The target was a phage protein from Eubacterium.

Target sequence: MNIEVKIVEYLNKNGFKAYANVPSDRPNSFVTVERTGGSNDSVVIDRPTVAIQAWADKRLSASELAYSIRDALIGMVSEVNICKVSINSIYNYPDPESGSNRYQLVVDFVTT

Starting nanobody: EVQLVESGGGLVQAGGSLRLSCVASGIIPSDSAMAWYRQPPGNERDWVATIYKTLKMYADSVKGRFTVSRDNAKNTLYLQMNSLEPEDTATYYCWDFGAGIWGQGTLVTVSS

Modelled complex:
Amino acid sequence: MNIEVKIVEYLNKNGFKAYANVPSDRPNSFVTVERTGGSNDSVVIDRPTVAIQAWADKRLSASELAYSIRDALIGMVSEVNICKVSINSIYNYPDPESGSNRYQLVVDFVTT
Amino acid sequence: EVQLVESGGGLVQAGGSLRLSCVASGIIPSDSAMAWYRQPPGNERDWVATIYKTLKMYADSVKGRFTVSRDNAKNTLYLQMNSLEPEDTATYYCWDFGAGIWGQGTLVTVSS
Repeated sequence: MNIEVKIVEYLNKNGFKAYANVPSDRPNSFVTVERTGGSNDSVVIDRPTVAIQAWADKRLSASELAYSIRDALIGMVSEVNICKVSINSIYNYPDPESGSNRYQLVVDFVTT
Repeated sequence: EVQLVESGGGLVQAGGSLRLSCVASGIIPSDSAMAWYRQPPGNERDWVATIYKTLKMYADSVKGRFTVSRDNAKNTLYLQMNSLEPEDTATYYCWDFGAGIWGQGTLVTVSS
């Protein structure tokens, strides 16, 4: 499965404006999803590591968005082929180029 | 064990208002995200609104008409629905992301 597509679809179904790339016409708050790594030891089991970024117009708003995303992602264990969701870390991660308010979640999945 | 009980549904004329309540029982983290969903007759369950601390998010179809709020002292989630339209007819469910559970739903019928 493409974990980035699955996460984007899941988050949009649950009220988040999620994208695989930063959109050119940015909403005031939105979410970006990027697989950054993980191991794939077999055709059946994948262990992706995914960066999920919460963007907002204020730092506190980005933080609150990130924690609401955390809560939503934990519920993904109910989705088909999602075996485990582990929230590795959540931290302030402003965009170094623009200084945009952003929090990052690093999430480890086990998928089939 | 956490249980969610929705109430406040009923029959209302178009242009009218209703206030839905969702009372949570059991041990609930005070800062978990909570949401309202609705299931129109013969359709799938659609997201309506989410609240997490100060963050409030709304589906485009309800923005400006519906307000989500939360009283942590009463463990109660609210949905104030104004300017109701026949398209708002649905069973309304509350959802607690931390507990991963649904309530039984409360029916809202909006007549023209």

Every structure and binding change here came from a computed prediction of each variant's interface, and none was measured.

We begin with T54H/G98N, numbering straight along each chain. The nanobody's Thr54, in CDR2, hydrogen-bonded to the target's Glu64, while Gly98, in CDR3, had no steady partner. The pair made a poorer predicted binder than the parent sequence. No reliable pose emerged, so neither mutation could be singled out.

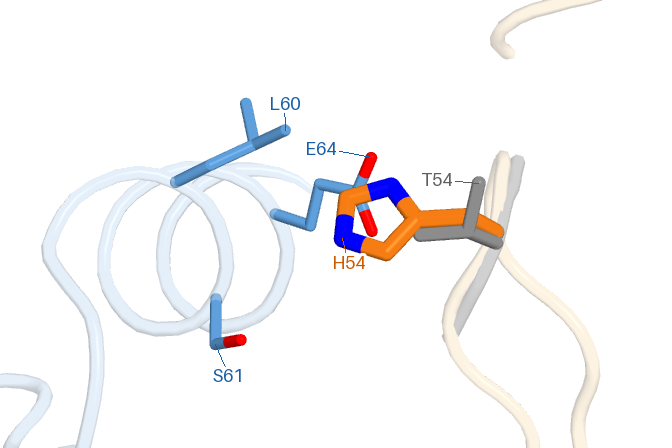
T54H overlaid on the parent's pose near target Leu60, Ser61 and Glu64, with the old side chain gray, the new one orange and the target's residues blue. These views use one predicted model apiece and draw its polar contacts as dashes; a bond that most other predictions lack is treated as absent in the text.

The next step, M57L, changed a CDR2 methionine that rested against Phe16 in a target loop. This too was a poorer predicted binder, with an uncertain placement. Leucine is also hydrophobic, but it is branched and shorter, and may not have matched methionine's flexible reach.

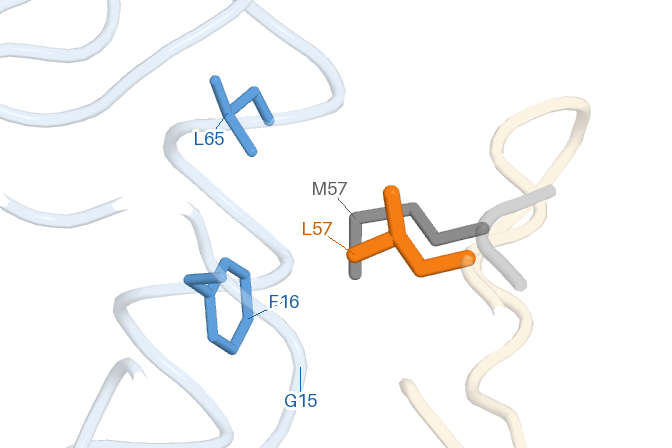
M57L with target Gly15, Phe16 and Leu65.

Then came L55E. Leu55, also in CDR2, lay against the target's helical Glu64 and Leu65 and made a backbone hydrogen bond to Glu64. The variant was predicted to bind more poorly and could not be docked with confidence. Plausibly, it gave up a hydrophobic contact while putting one acid beside another.

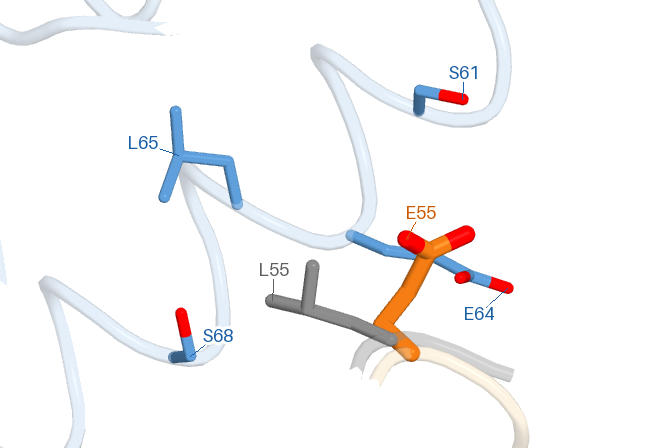
L55E overlaid on the parent's pose, with target Ser61, Glu64, Leu65 and Ser68.

T54K/F97Y changed the threonine bonded to the target's Glu64, along with CDR3's Phe97, which sat against the target's Asp71 and Ala72. A poorer predicted binder resulted, its position unresolved. Lysine near an acid looks attractive and tyrosine adds only a hydroxyl, but either could have caused the loss.

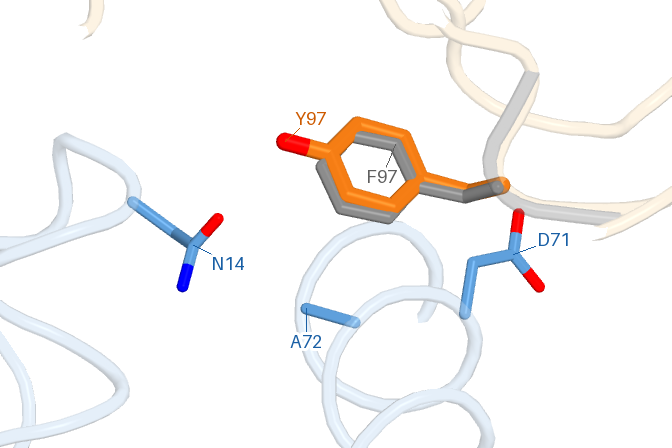
F97Y overlaid on the parent's pose, with target Asn14, Asp71 and Ala72.

With F97V, the ring lying on the target's Asp71 and Ala72 became a small branched group. Predicted binding was poorer, and no dependable pose remained. Valine probably could not cover the helix surface as phenylalanine had.

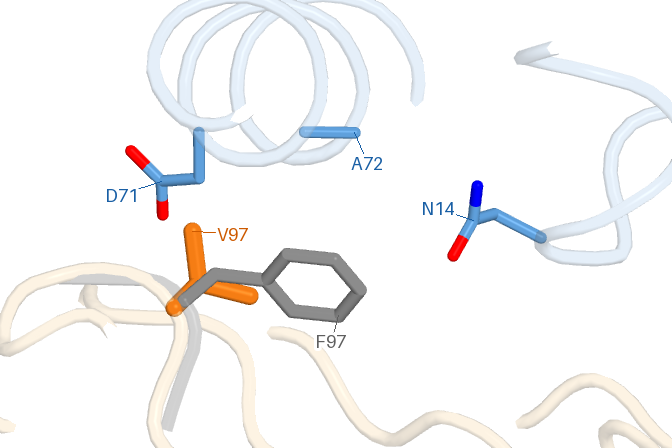
F97V overlaid on the parent's pose, with target Asn14, Asp71 and Ala72.

Y52L replaced another ring, a CDR2 tyrosine that spanned the target's Glu64, Tyr67 and Ser68. It gave a poorer predicted binder with no clear docking site. A broad, flat side chain can bridge neighbouring turns of a helix, which leucine may have been too compact to do.

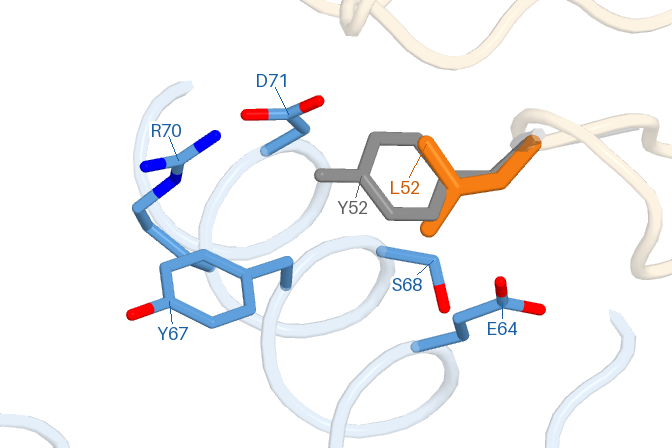
Y52L overlaid on the parent's pose, with target Glu64, Tyr67, Ser68, Arg70 and Asp71.

L55A trimmed the leucine on the target's Glu64 and Leu65 to a methyl group. The outcome was a poorer predicted binder, again without a trustworthy pose. Alanine adds no charge and can still make backbone bonds, so leucine's hydrophobic bulk itself seemed to matter.

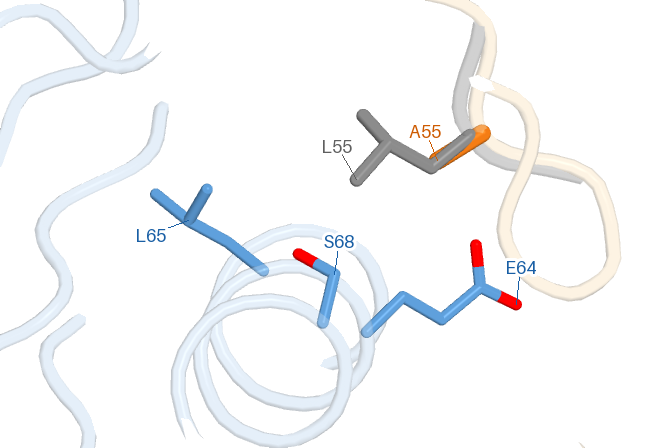
L55A overlaid on the parent's pose, with target Glu64, Leu65 and Ser68.

M57I returned to the methionine touching the target's Phe16. Isoleucine also made a poorer predicted binder and left the placement in doubt. With both branched replacements falling short, this spot appeared to want methionine's shape as well as its hydrophobicity.

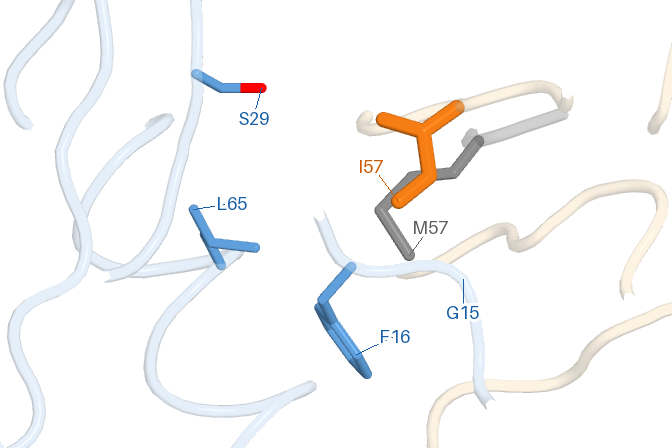
M57I with target Gly15, Phe16, Ser29 and Leu65.

The following step combined M57L/G98N, changing that same Phe16 contact and the glycine with no steady partner. Once more the parent sequence was the better predicted binder, and the variant had no settled pose. M57L had already lost on its own, so we learn only that Asn98 did not rescue it.

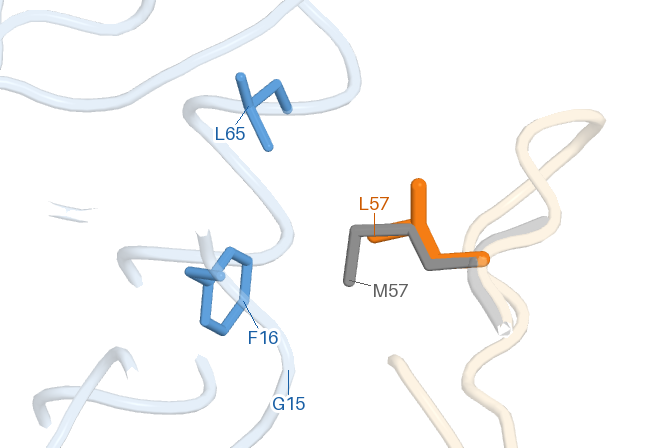
M57L overlaid on the parent's pose, with target Gly15, Phe16 and Leu65.

In S32N/T54G, the mutations fell on CDR1's Ser32, which grazed the target's Asp71, and on Thr54, the partner of Glu64. This was a poorer predicted binder whose pose was unreliable. Glycine has no side chain to offer Glu64 and may have loosened the loop, though Asn32 could also have contributed.

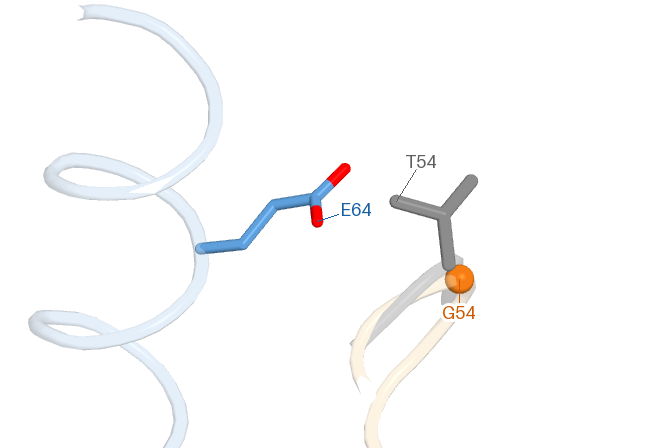
T54G with target Glu64.

Next was A33S/K53F. Ala33, in CDR1, touched the target's Asp71 and bonded to it through the backbone, while Lys53, in CDR2, only brushed Glu64. The pair produced a far better predicted binder and became the parent sequence. Ser33 kept alanine's contacts and added a hydrogen bond to Asp71. Phe53 still hardly met Glu64, and the nanobody's Tyr52 lost its contact with the target's Ser68. A small hydroxyl beside a carboxylate is an appealing explanation, but the two mutations were not tested apart.

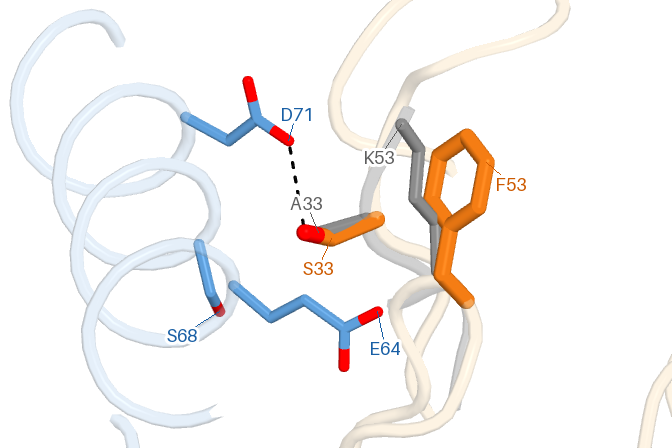
A33S/K53F with target Glu64, Ser68 and Asp71.

On that background, S32R lengthened the serine that skimmed the target's Asp71. It was a better predicted binder and was carried forward. Arg32 itself scarcely touched Asp71, with no salt bridge evident, but its neighbour Asp31 gained a backbone hydrogen bond to the target's Arg70. The benefit may have come indirectly, through the way CDR1 sat.

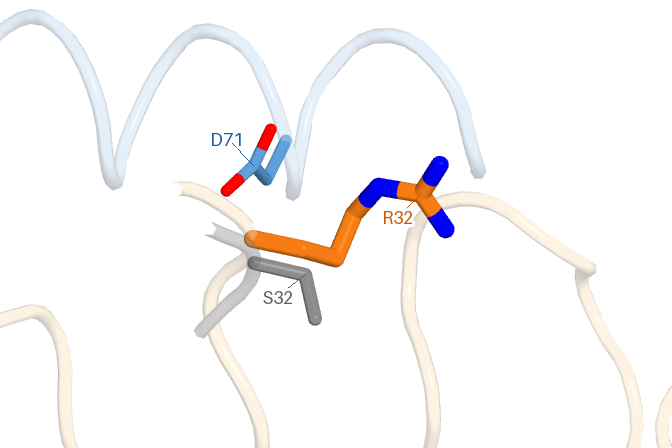
S32R with target Asp71.

F53N put a small polar residue in place of the ring at the fringe of the target's Glu64. Predicted binding was about the same, and the parent sequence kept Phe53. Asn53 made equally little contact. The ring therefore seemed dispensable, which hints that the earlier gain came from Ser33, from removing Lys53, or both.

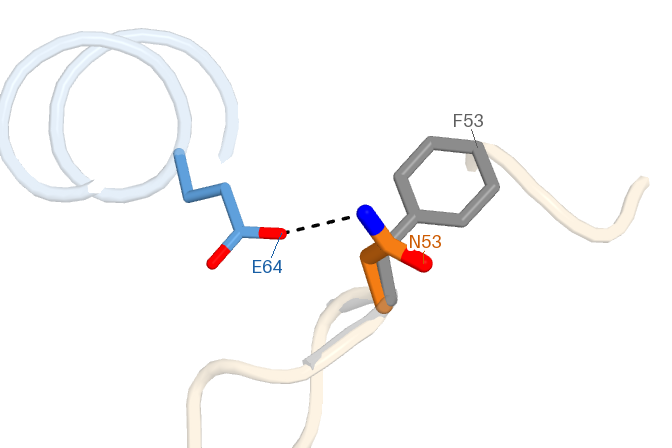
F53N with target Glu64.

L55W/M57F brought aromatic rings to the leucine on the target's Glu64 and Leu65 and to the methionine on its Phe16. What came back was a far poorer predicted binder, lacking any convincing pose. The rings may have crowded this hydrophobic patch, although their separate effects were unknown.

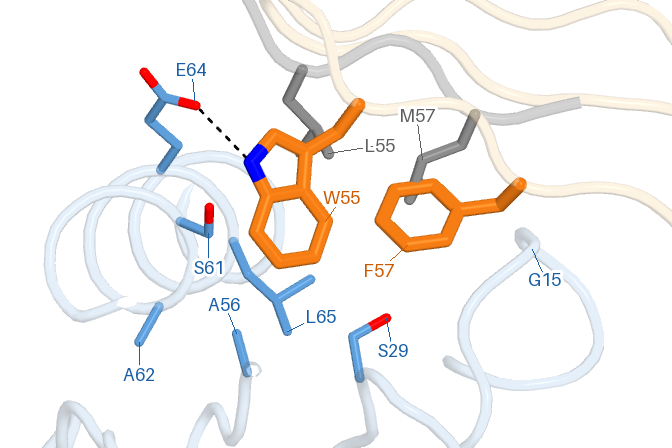
L55W/M57F with target Gly15, Ser29, Ala56, Ser61, Ala62, Glu64 and Leu65.

Then T54H/G98N was tried on the current parent sequence, where Thr54 still hydrogen-bonded to the target's Glu64 and Gly98 still lacked a steady contact. This time it gave a better predicted binder, and both mutations were kept. His54 lay against Glu64 and bonded to it through both backbone and side chain. Asn98 lightly touched the target's Asp71 and Ile74, and the nanobody's Arg32 now sat near the like-charged Arg70 of the target.

The fuller hold on Glu64 could explain the gain, though histidine was never tested alone. Remember that this same pair had lost in the first step. Perhaps the intervening changes at 32, 33 and 53 had steadied the pose enough for it to help.

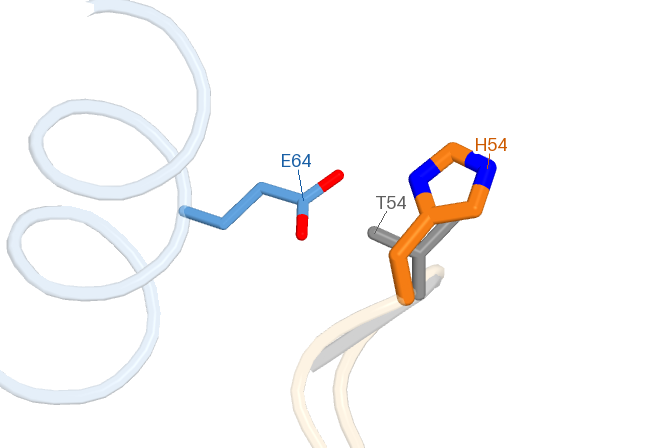
T54H with target Glu64.

R32Y replaced the arginine lying close to the positive charge of the target's Arg70. Tyrosine made this a far poorer predicted binder, with no credible pose. Removing an apparent repulsion might have been expected to help, and the contacts did not explain the loss. A rigid ring may have disturbed CDR1 where a flexible chain fitted.

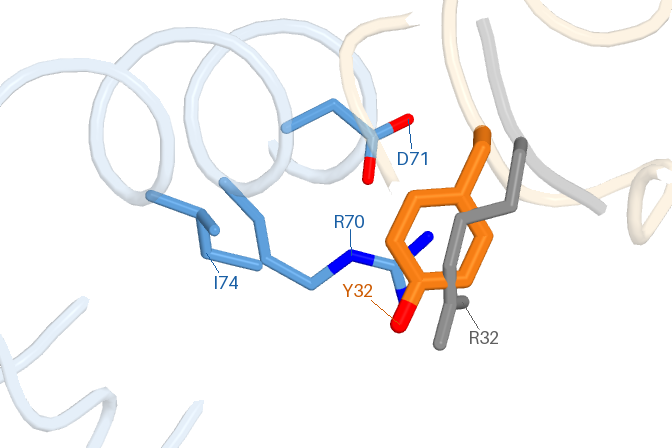
R32Y overlaid on the parent's pose, with target Arg70, Asp71 and Ile74.

The best design overall carried S32R/A33S/K53F/T54H/G98N. It was a far better predicted binder than the starting nanobody, with a confidently modelled interface.

Final sequence: EVQLVESGGGLVQAGGSLRLSCVASGIIPSDRSMAWYRQPPGNERDWVATIYFHLKMYADSVKGRFTVSRDNAKNTLYLQMNSLEPEDTATYYCWDFNAGIWGQGTLVTVSS

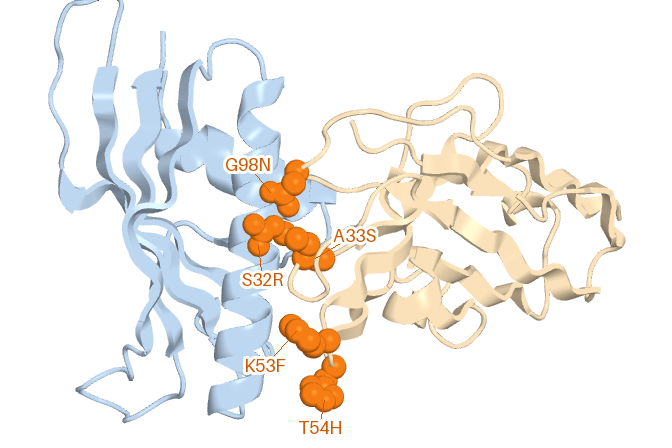
The final complex, with the target pale blue, the nanobody pale orange and the side chains that differ from the start as orange spheres.

So what did this target want? The predictions favored hydrogen bonds to two acids on its helical face, with the nanobody's small, polar Ser33 at Asp71 and His54 at Glu64, though each arrived with a second mutation. They also favored arginine at 32, alongside a backbone bond from Asp31 to the target's Arg70. Position 53 accepted either phenylalanine or asparagine, and Asn98 had no demonstrated role of its own.

Around those bonds, the predictions favored the original packing: aromatic Tyr52 on the target's Glu64 and Tyr67, aromatic Phe97 on Asp71 and Ala72, hydrophobic Leu55 on Glu64 and Leu65, and unbranched Met57 on Phe16. In the framework, Tyr37 bonded to the target's Asn14 and Trp47 covered Asn14 and Gly15, but neither was varied.

The changes to avoid, by these predictions, were smaller aliphatic residues at 52 or 97, an acid or alanine at 55, branched chains at 57, large rings at 55 and 57 together, and tyrosine at 32. Most of those were tried on just one parent sequence, and as T54H/G98N showed, a different background could reverse the verdict.